Computed effects of sequential mutations in a two-helix minibinder against a DUF2147 domain-containing protein from Acinetobacter

Target, DUF2147 domain-containing protein (possibly one domain of the full protein): MKFSCSLFVLSSLCAFSSFAATDPLVGKWKTIDDKTGYSLSDVMIEKDKNNSYKAVIVSTREIPGAVKIENCSKCDGIHKNQPIVGMTTLSHLQLDNAKDSTYSHGQFLDPFTGLRYDAYARLSNNGKHLRIRGTSTENGGGRNITWVKY
Starting binder, 76 residues: DYILRLLRRKYRISKRNFRRSKRQLRRLTRRLYRSPRLSRRQRRRLRRRLKRLRRRYKINKKYFYYFRNLLKEFLA

Folding the sequences together gives this model.
Amino acid sequence: MKFSCSLFVLSSLCAFSSFAATDPLVGKWKTIDDKTGYSLSDVMIEKDKNNSYKAVIVSTREIPGAVKIENCSKCDGIHKNQPIVGMTTLSHLQLDNAKDSTYSHGQFLDPFTGLRYDAYARLSNNGKHLRIRGTSTENGGGRNITWVKY
Amino acid sequence: DYILRLLRRKYRISKRNFRRSKRQLRRLTRRLYRSPRLSRRQRRRLRRRLKRLRRRYKINKKYFYYFRNLLKEFLA
């Protein structure tokens, strides 16, 4: 009879561990520039309490043969000349309640151009690609960006 | 898919550039080795050209492996 209580405790610990890793958006992603195909940065996506996601830049890299860009020289305001590593590049992204794998109401800041976009995103069926559609808040221009989970 | 087509095109171009610069480097190195009666000025000019070509080859090599690895990750 005392052995049944021990199995209960072990089962609870295993169950808790099993469910902690199921959010397909959370984790590390490589960004891919939609004009050049270069991956200039890596980001970490995290989720808060309100089904809202943010992405923080965790590293940058240079194009081979070019100088590494470390600061947002083209940003305005408080972001002007700030380090790119540590910037939140995507924020307020929310799972769309009408469609699985679709996220909306995002705010995207391109750390290399300083341009800001209203954003929505679609996650691929295998969870490996995040397709982000941005609409510029300044000029209305569109942009398509793909991130790759790694 | 636009991004996949972009990455495949960049991979193909980078592979071609890498292979071309490798062949050019090999040919120029062979010319320097097999040219018995170069003047000091001619030899110095050829060495400078070879140095520039080595730099280009190293960059092209980095681009090729960069796009090969990125395309592999994208398709995995």

The modelled site on the target combined strand residues (K30, I32, H129, R131, T146 and V148) with two loops, D34 to L40 and E62 to G65. It was a mixed surface: apolar patches around I32, V148, G37, Y38 and P64, with charged residues such as K30, D34 and R131 among them.

The starting binder met this site with one face of each of its two helices. At its N-terminus, D1 formed a salt bridge with target R131, and the Y2 side chain hydrogen-bonded to the backbone of D34. Further along helix 1, I3 lay against I32 and T146, L6 and L7 covered G37, and K10 rested on T36. On helix 2, K62 and Y63 met P64, Y66 and F67 covered Y38, E73 lay along K30, and F74 sat among I32, H129 and V148.

Structures and binding outcomes alike were computed, and nothing here was measured in an experiment. Each mutant was compared with the incumbent, the best design up to that point, and replaced it only when predicted to bind more tightly.

1. The first mutant carried L7H and Y66N, written here as L7->H and Y66->N. In the starting design, L7 on helix 1 lay against target I32 and G37. Y66 on helix 2 covered Y38 and S39, and its side chain hydrogen-bonded to the S39 backbone. The mutant was predicted to bind far more weakly, so the starting design stayed the incumbent. No dependable placement was found for either new side chain. Both mutations put a more polar group where an apolar or aromatic one had met the target, a likely reason, but the pair cannot be separated.

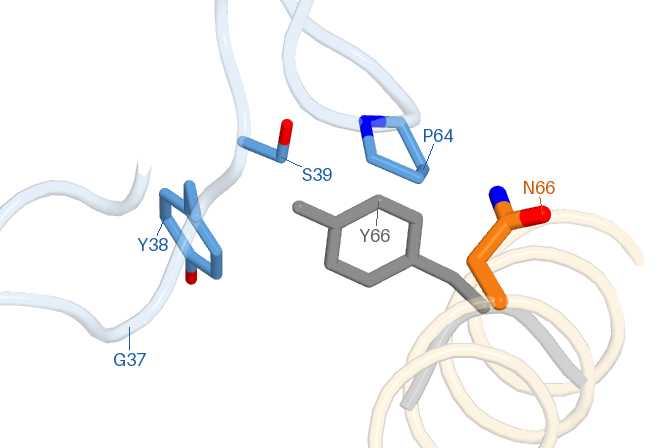
Close-up of Y66->N laid onto the earlier design's pose, with the old side chain in gray, the new one in orange and target residues G37, Y38, S39 and P64 in blue. Dashes in these pictures mark polar contacts in a single prediction; a bond that most other predictions lack is treated as absent in the text.

2. The second mutant combined Y63->M and L70->V, both on helix 2. Y63 had touched target Y38, I63 and P64 and hydrogen-bonded through its side chain to the P64 backbone; L70 had only light contact with K30, I32 and G37. Computed binding went up, and this mutant became the incumbent. M63 kept P64 alone, while V70 lightly touched I32, G37 and S39. Elsewhere, I3 now met D34, and Y66 gained P64 but lost its packing on S39. Contacts were exchanged rather than simply added, so they do not show which mutation helped.

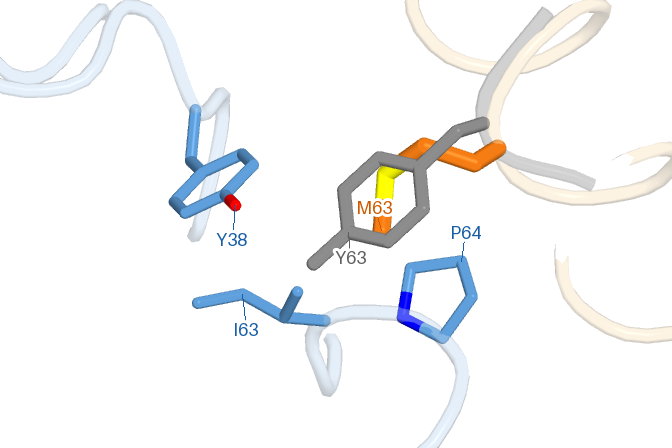
Close-up of Y63->M with target residues Y38, I63 and P64.

3. The next mutation was I3->R, near the start of helix 1, where I3 rested against target D34. The modelled interaction became much weaker, and the incumbent was kept. R3 had no reliable position in the model. Arginine is long and charged, and although D34 could in principle attract it, R131 is also close by and would repel it. That repulsion, along with the loss of an apolar side chain, may explain the result.

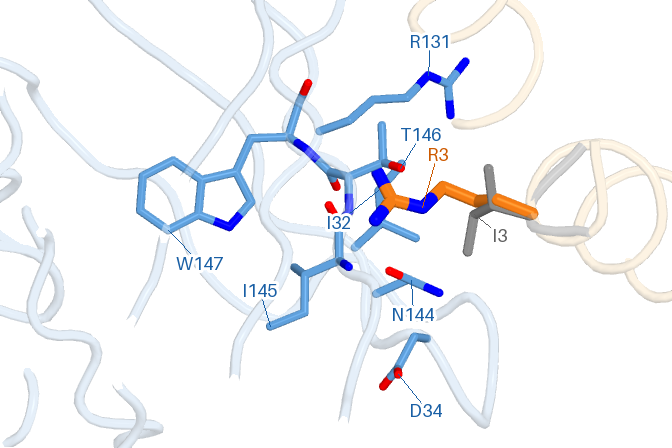
Close-up of I3->R laid onto the earlier design's pose, with target residues I32, D34, R131, N144, I145, T146 and W147.

4. A76->S changed the last residue of the binder, in the loop after helix 2, where A76 made only slight contact with target K128. Predicted binding was essentially unchanged, and the incumbent stayed. S76 had the same slight contact. A small polar group at the edge of the interface probably had little to act on.

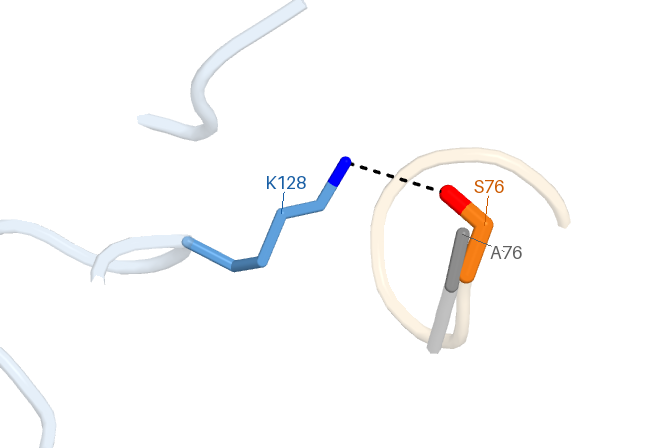
Close-up of A76->S with target residue K128.

5. The fifth mutant joined D1->N to the same A76->S. D1, in the loop before helix 1, formed a salt bridge with target R131, and A76 again touched K128 only lightly. The predicted effect was close to nil, and the incumbent was retained. N1 kept light contact with R131 but, being uncharged, could not form the salt bridge; S76 still grazed K128. The salt bridge therefore seems to have added little to the predicted affinity.

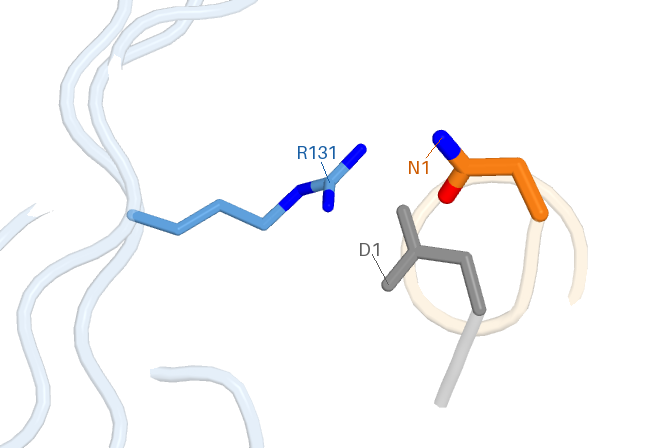
Close-up of D1->N with target residue R131.

6. L6->G removed a whole side chain from helix 1, where L6 had covered target G37. Computed binding stayed about level, and the incumbent was unchanged. G6 made no lasting contact with the target. The contact made by L6 was apparently dispensable in the model, though this says nothing about what a bulkier or charged residue would do there.

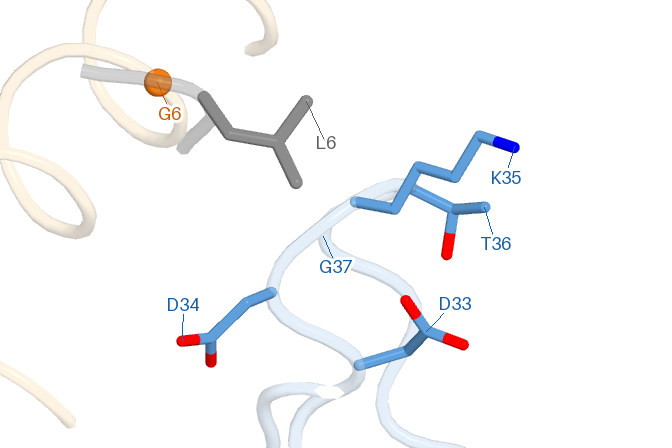
Close-up of L6->G with target residues D33, D34, K35, T36 and G37.

7. Y66->I tested the middle of helix 2 on its own. Y66 lay against target Y38 and P64, with its side chain hydrogen-bonded to the S39 backbone. The mutant was expected to bind about as well as the incumbent, which was kept. I66 still covered Y38 and P64 but lost the hydrogen bond, and I59 now reached P64. Apolar contact may have made up for the missing polar one.

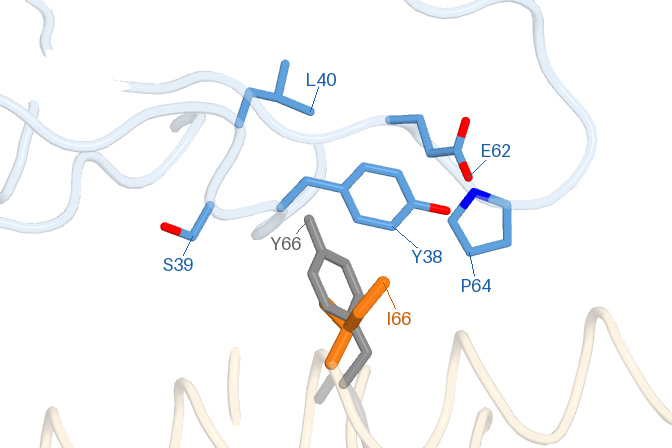
Close-up of Y66->I with target residues Y38, S39, L40, E62 and P64.

8. L6->E returned to the helix 1 position facing target G37, this time with a negatively charged side chain. The mutant was predicted to bind far more weakly, and the incumbent held. E6 made only slight contact with D34 and K35. Since glycine at this position was tolerated, losing the leucine cannot be the whole explanation; the added negative charge, close to D34, is the likelier cause.

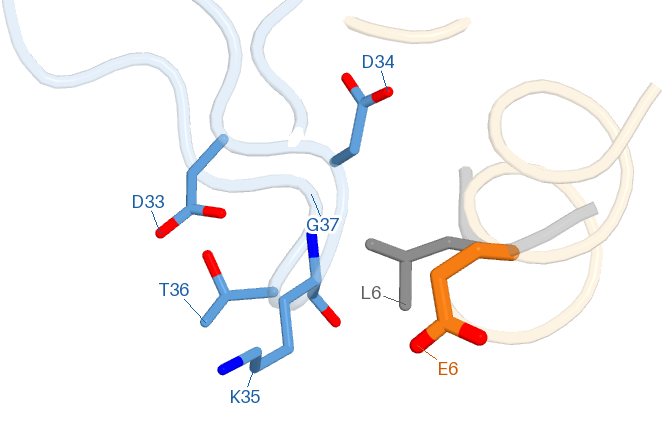
Close-up of L6->E with target residues D33, D34, K35, T36 and G37.

9. This mutant paired Y2->W with Y66->I. Y2, at the start of helix 1, rested against target D34; Y66 touched Y38 and P64 and hydrogen-bonded to the S39 backbone. The modelled interaction was much weaker, leaving the incumbent in place. Neither new side chain was placed with any certainty. Y66->I alone had made almost no difference, so suspicion falls on W2 or on its combination with I66. Tryptophan is larger than tyrosine and may have fitted poorly.

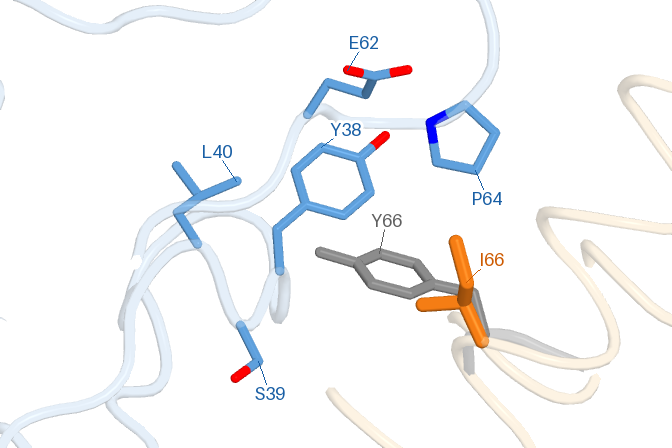
Close-up of Y66->I laid onto the earlier design's pose, with target residues Y38, S39, L40, E62 and P64.

10. D1->R and K10->A were made together. D1 held its salt bridge with target R131, and K10, further along helix 1, lay over T36. Affinity was predicted to fall sharply, and the incumbent stayed. The model gave no trustworthy position for R1 or A10. Placing an arginine opposite R131 sets two positive charges against each other, a plausible cause, but K10->A was never tested alone.

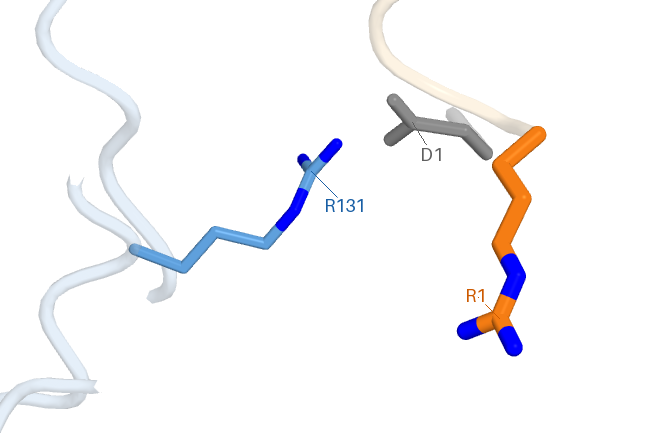
Close-up of D1->R laid onto the earlier design's pose, with target residue R131.

11. L6->F and M63->L changed one residue on each helix. L6 covered target G37, and M63 met P64. The predicted effect was strongly negative, and the incumbent was not replaced. Neither F6 nor L63 could be placed confidently. Both replacements were apolar, so polarity does not account for the drop. The bulk of phenylalanine near G37 is one possibility, but the two mutations were not separated.

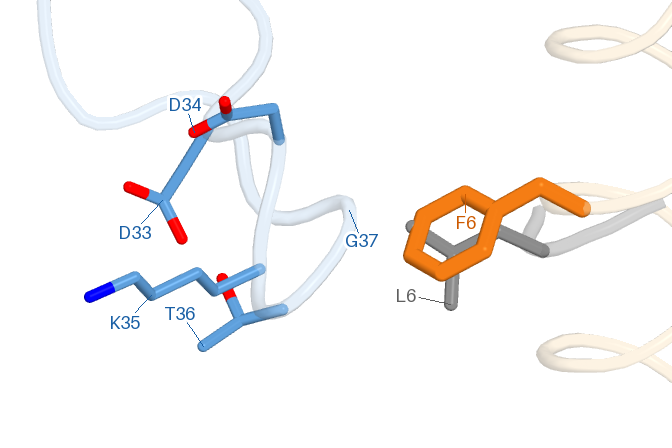
Close-up of L6->F with target residues D33, D34, K35, T36 and G37.

12. E73->D and F74->Y fell side by side near the end of helix 2. E73 lay along target K30. F74 sat among I32, H129, T146 and V148, and its backbone hydrogen-bonded to H129. The mutant was predicted to bind more tightly and became the incumbent. D73 stayed against K30, and Y74 kept I32, H129, V148 and the backbone hydrogen bond while losing T146. These contacts do not explain the gain, and it cannot be assigned to either mutation.

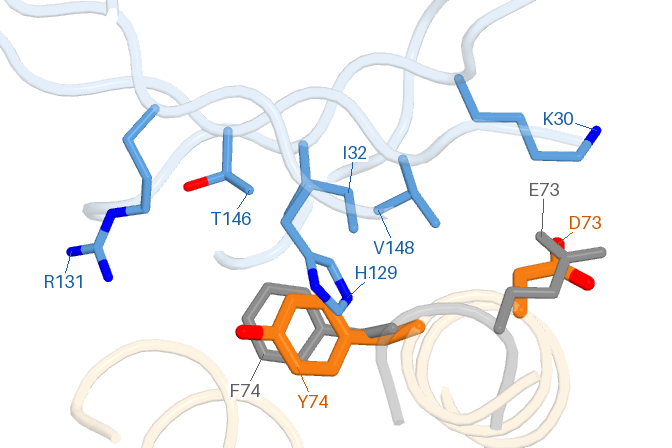
Close-up of F74->Y and E73->D with target residues K30, I32, H129, R131, T146 and V148.

13. K62->R exchanged one positively charged residue for another on helix 2, where the binder's K62 rested on target P64. Computed binding barely moved, and the incumbent remained. R62 kept P64 and gained a salt bridge with the target's own E62. The extra ion pair brought no clear predicted benefit, perhaps because it lay at an exposed edge.

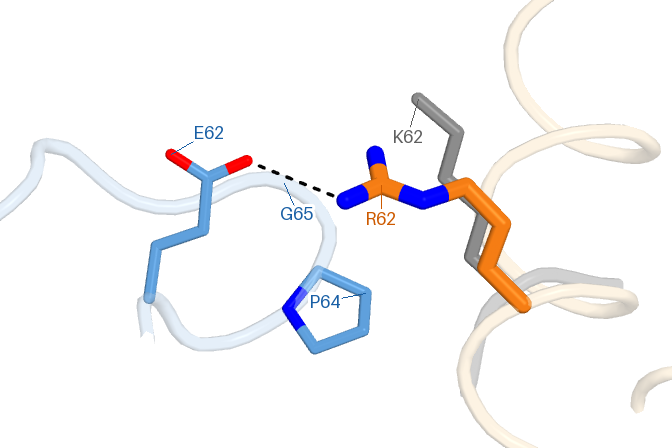
Close-up of K62->R with target residues E62, P64 and G65.

14. Y66->F removed only the hydroxyl group from the tyrosine that covered target Y38 and P64 and hydrogen-bonded to the S39 backbone. The modelled interaction grew stronger, and this mutant became the incumbent. F66 lay against Y38, S39 and P64 without the hydrogen bond. A less polar ring probably suited this largely apolar patch better, while isoleucine, which is apolar but has no ring, had only matched tyrosine.

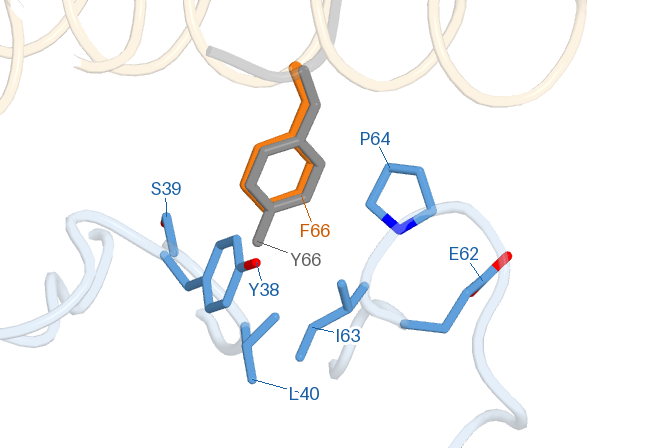
Close-up of Y66->F with target residues Y38, S39, L40, E62, I63 and P64.

15. Y2->R was combined with L6->E on helix 1. The Y2 side chain hydrogen-bonded to the backbone of target D34, and L6 now lay against D34 as well. The mutant was expected to have greatly reduced affinity, so the incumbent was kept. R2 found no stable partner, E6 only skimmed the loop from D34 to G37, and K10 lost T36. L6->E alone had already been predicted to weaken binding greatly, so the share due to R2 is unknown.

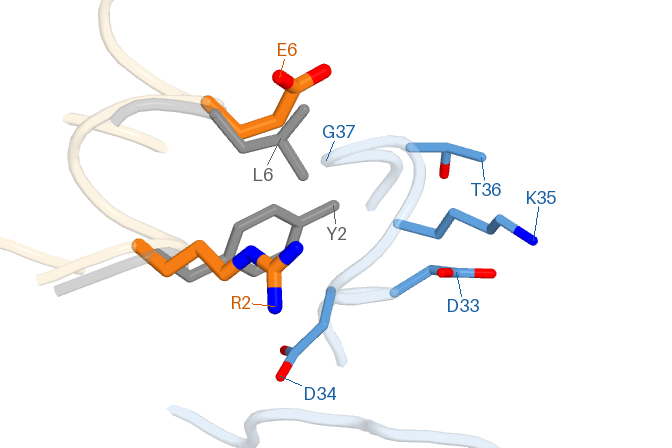
Close-up of L6->E and Y2->R with target residues D33, D34, K35, T36 and G37.

16. A76->V put a larger apolar side chain at the C-terminal end, where A76 had slight contact with target K128. The prediction hardly shifted, and the incumbent stood. V76 touched K128 just as lightly. With no apolar surface among its contacts, the added bulk probably had nothing to cover.

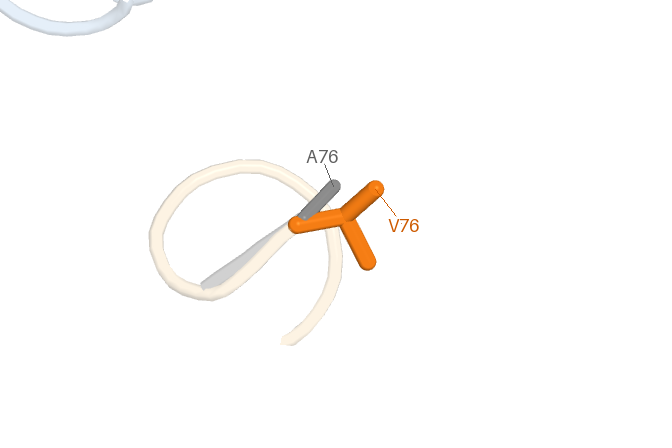
Close-up of A76->V, with no target residue close enough to be drawn.

17. I3->L replaced one apolar residue with another of equal size but different branching, at the helix 1 position resting on target D34. Predicted binding improved, and this mutant became the incumbent. L3 touched I32 and T146 as well as D34. Elsewhere, L6 gained T36 and Y74 gained R131, while L7 lost I32 and K10 lost T36. The broader contact of L3, including apolar I32, is the likeliest source of the gain.

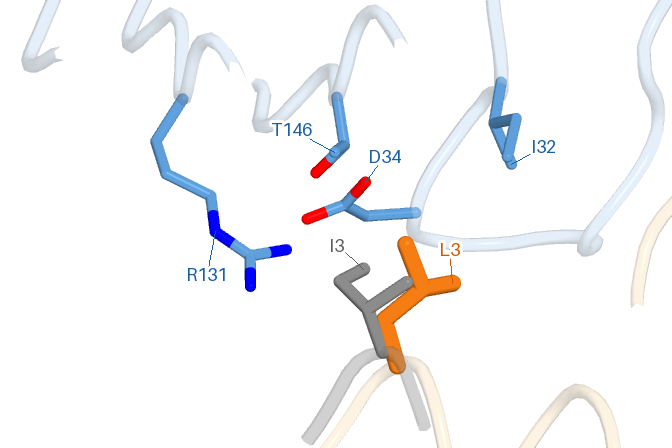
Close-up of I3->L with target residues I32, D34, R131 and T146.

18. I59->M changed the first contacting residue of helix 2, where I59 lay against target G65. The mutant was predicted to perform about as well as the incumbent, which was retained. M59 reached P64 in addition to G65, but F66 lost S39 and Y74 lost R131. The gain and losses may have offset one another.

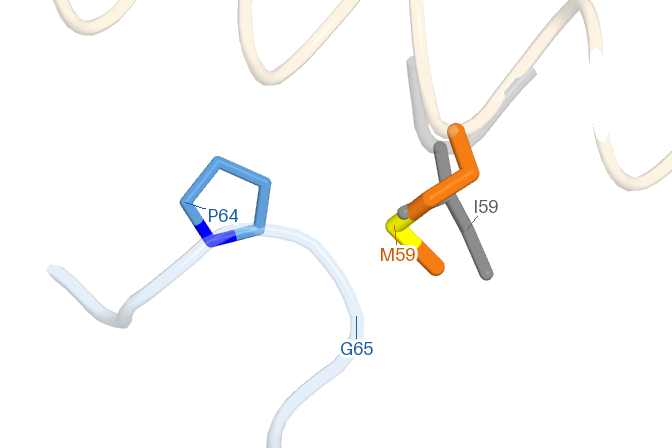
Close-up of I59->M with target residues P64 and G65.

19. K62->E reversed the charge of the binder residue resting on target P64. No real change in binding was predicted, and the incumbent stayed as it was. E62 of the binder still lay against P64. Lysine, arginine and glutamate all kept this contact with similar predicted results, so charge appears to matter little here.

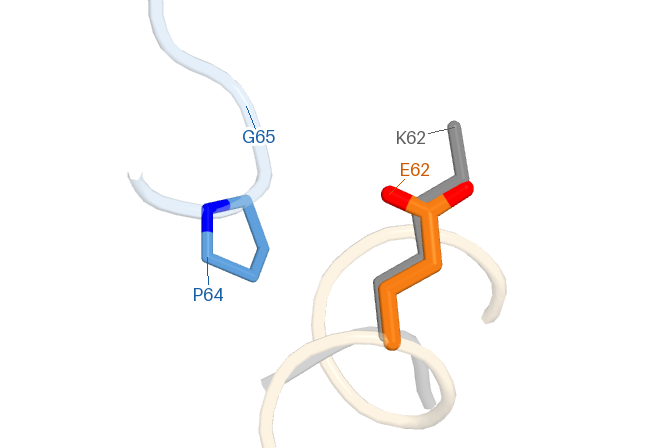
Close-up of K62->E with target residues P64 and G65.

The best design overall was the one carrying I3->L, Y63->M, Y66->F, L70->V, E73->D and F74->Y, and it was predicted to bind far more tightly than the starting binder.

Final binder: DYLLRLLRRKYRISKRNFRRSKRQLRRLTRRLYRSPRLSRRQRRRLRRRLKRLRRRYKINKKMFYFFRNVLKDYLA

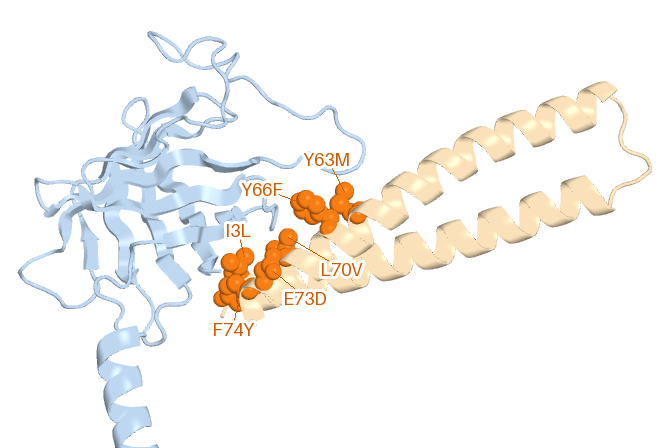
The whole final complex, with the target in pale blue, the binder in pale orange and the side chains that differ from the start as orange spheres.

What the target wants from a binder, as far as these predictions go, is an apolar core with a tolerant rim. In the final model, L3 covered I32, D34 and T146, while F66 and F67 covered Y38 and its neighbors. Position 3 favored leucine over isoleucine and strongly disfavored arginine. Position 66 favored phenylalanine; tyrosine and isoleucine were roughly equal behind it, so the tyrosine's hydrogen bond was not essential.

Near P64, M63 was part of a favorable pair with V70, and position 59 accepted isoleucine or methionine. At the end of helix 2, D73 lay along K30, while Y74 met I32 and H129 and hydrogen-bonded to R131. D73 and Y74 also arrived together, so neither can claim the benefit alone.

Position 6 tolerated glycine but not glutamate, so the predictions favor keeping negative charge away from the D34 to G37 loop. Phenylalanine there remains doubtful, having been tried only alongside M63->L. Changes at Y2 and L7 appeared only in weaker pairs, which makes keeping both residues the cautious choice. An arginine at position 1, facing R131, is also best avoided, though it too was tested only in a pair.

The rim was forgiving: asparagine could replace D1, position 62 accepted either charge, and position 76 took serine or valine with little predicted effect. The predictions therefore favor spending effort on apolar fit at the core before adding salt bridges at the edge.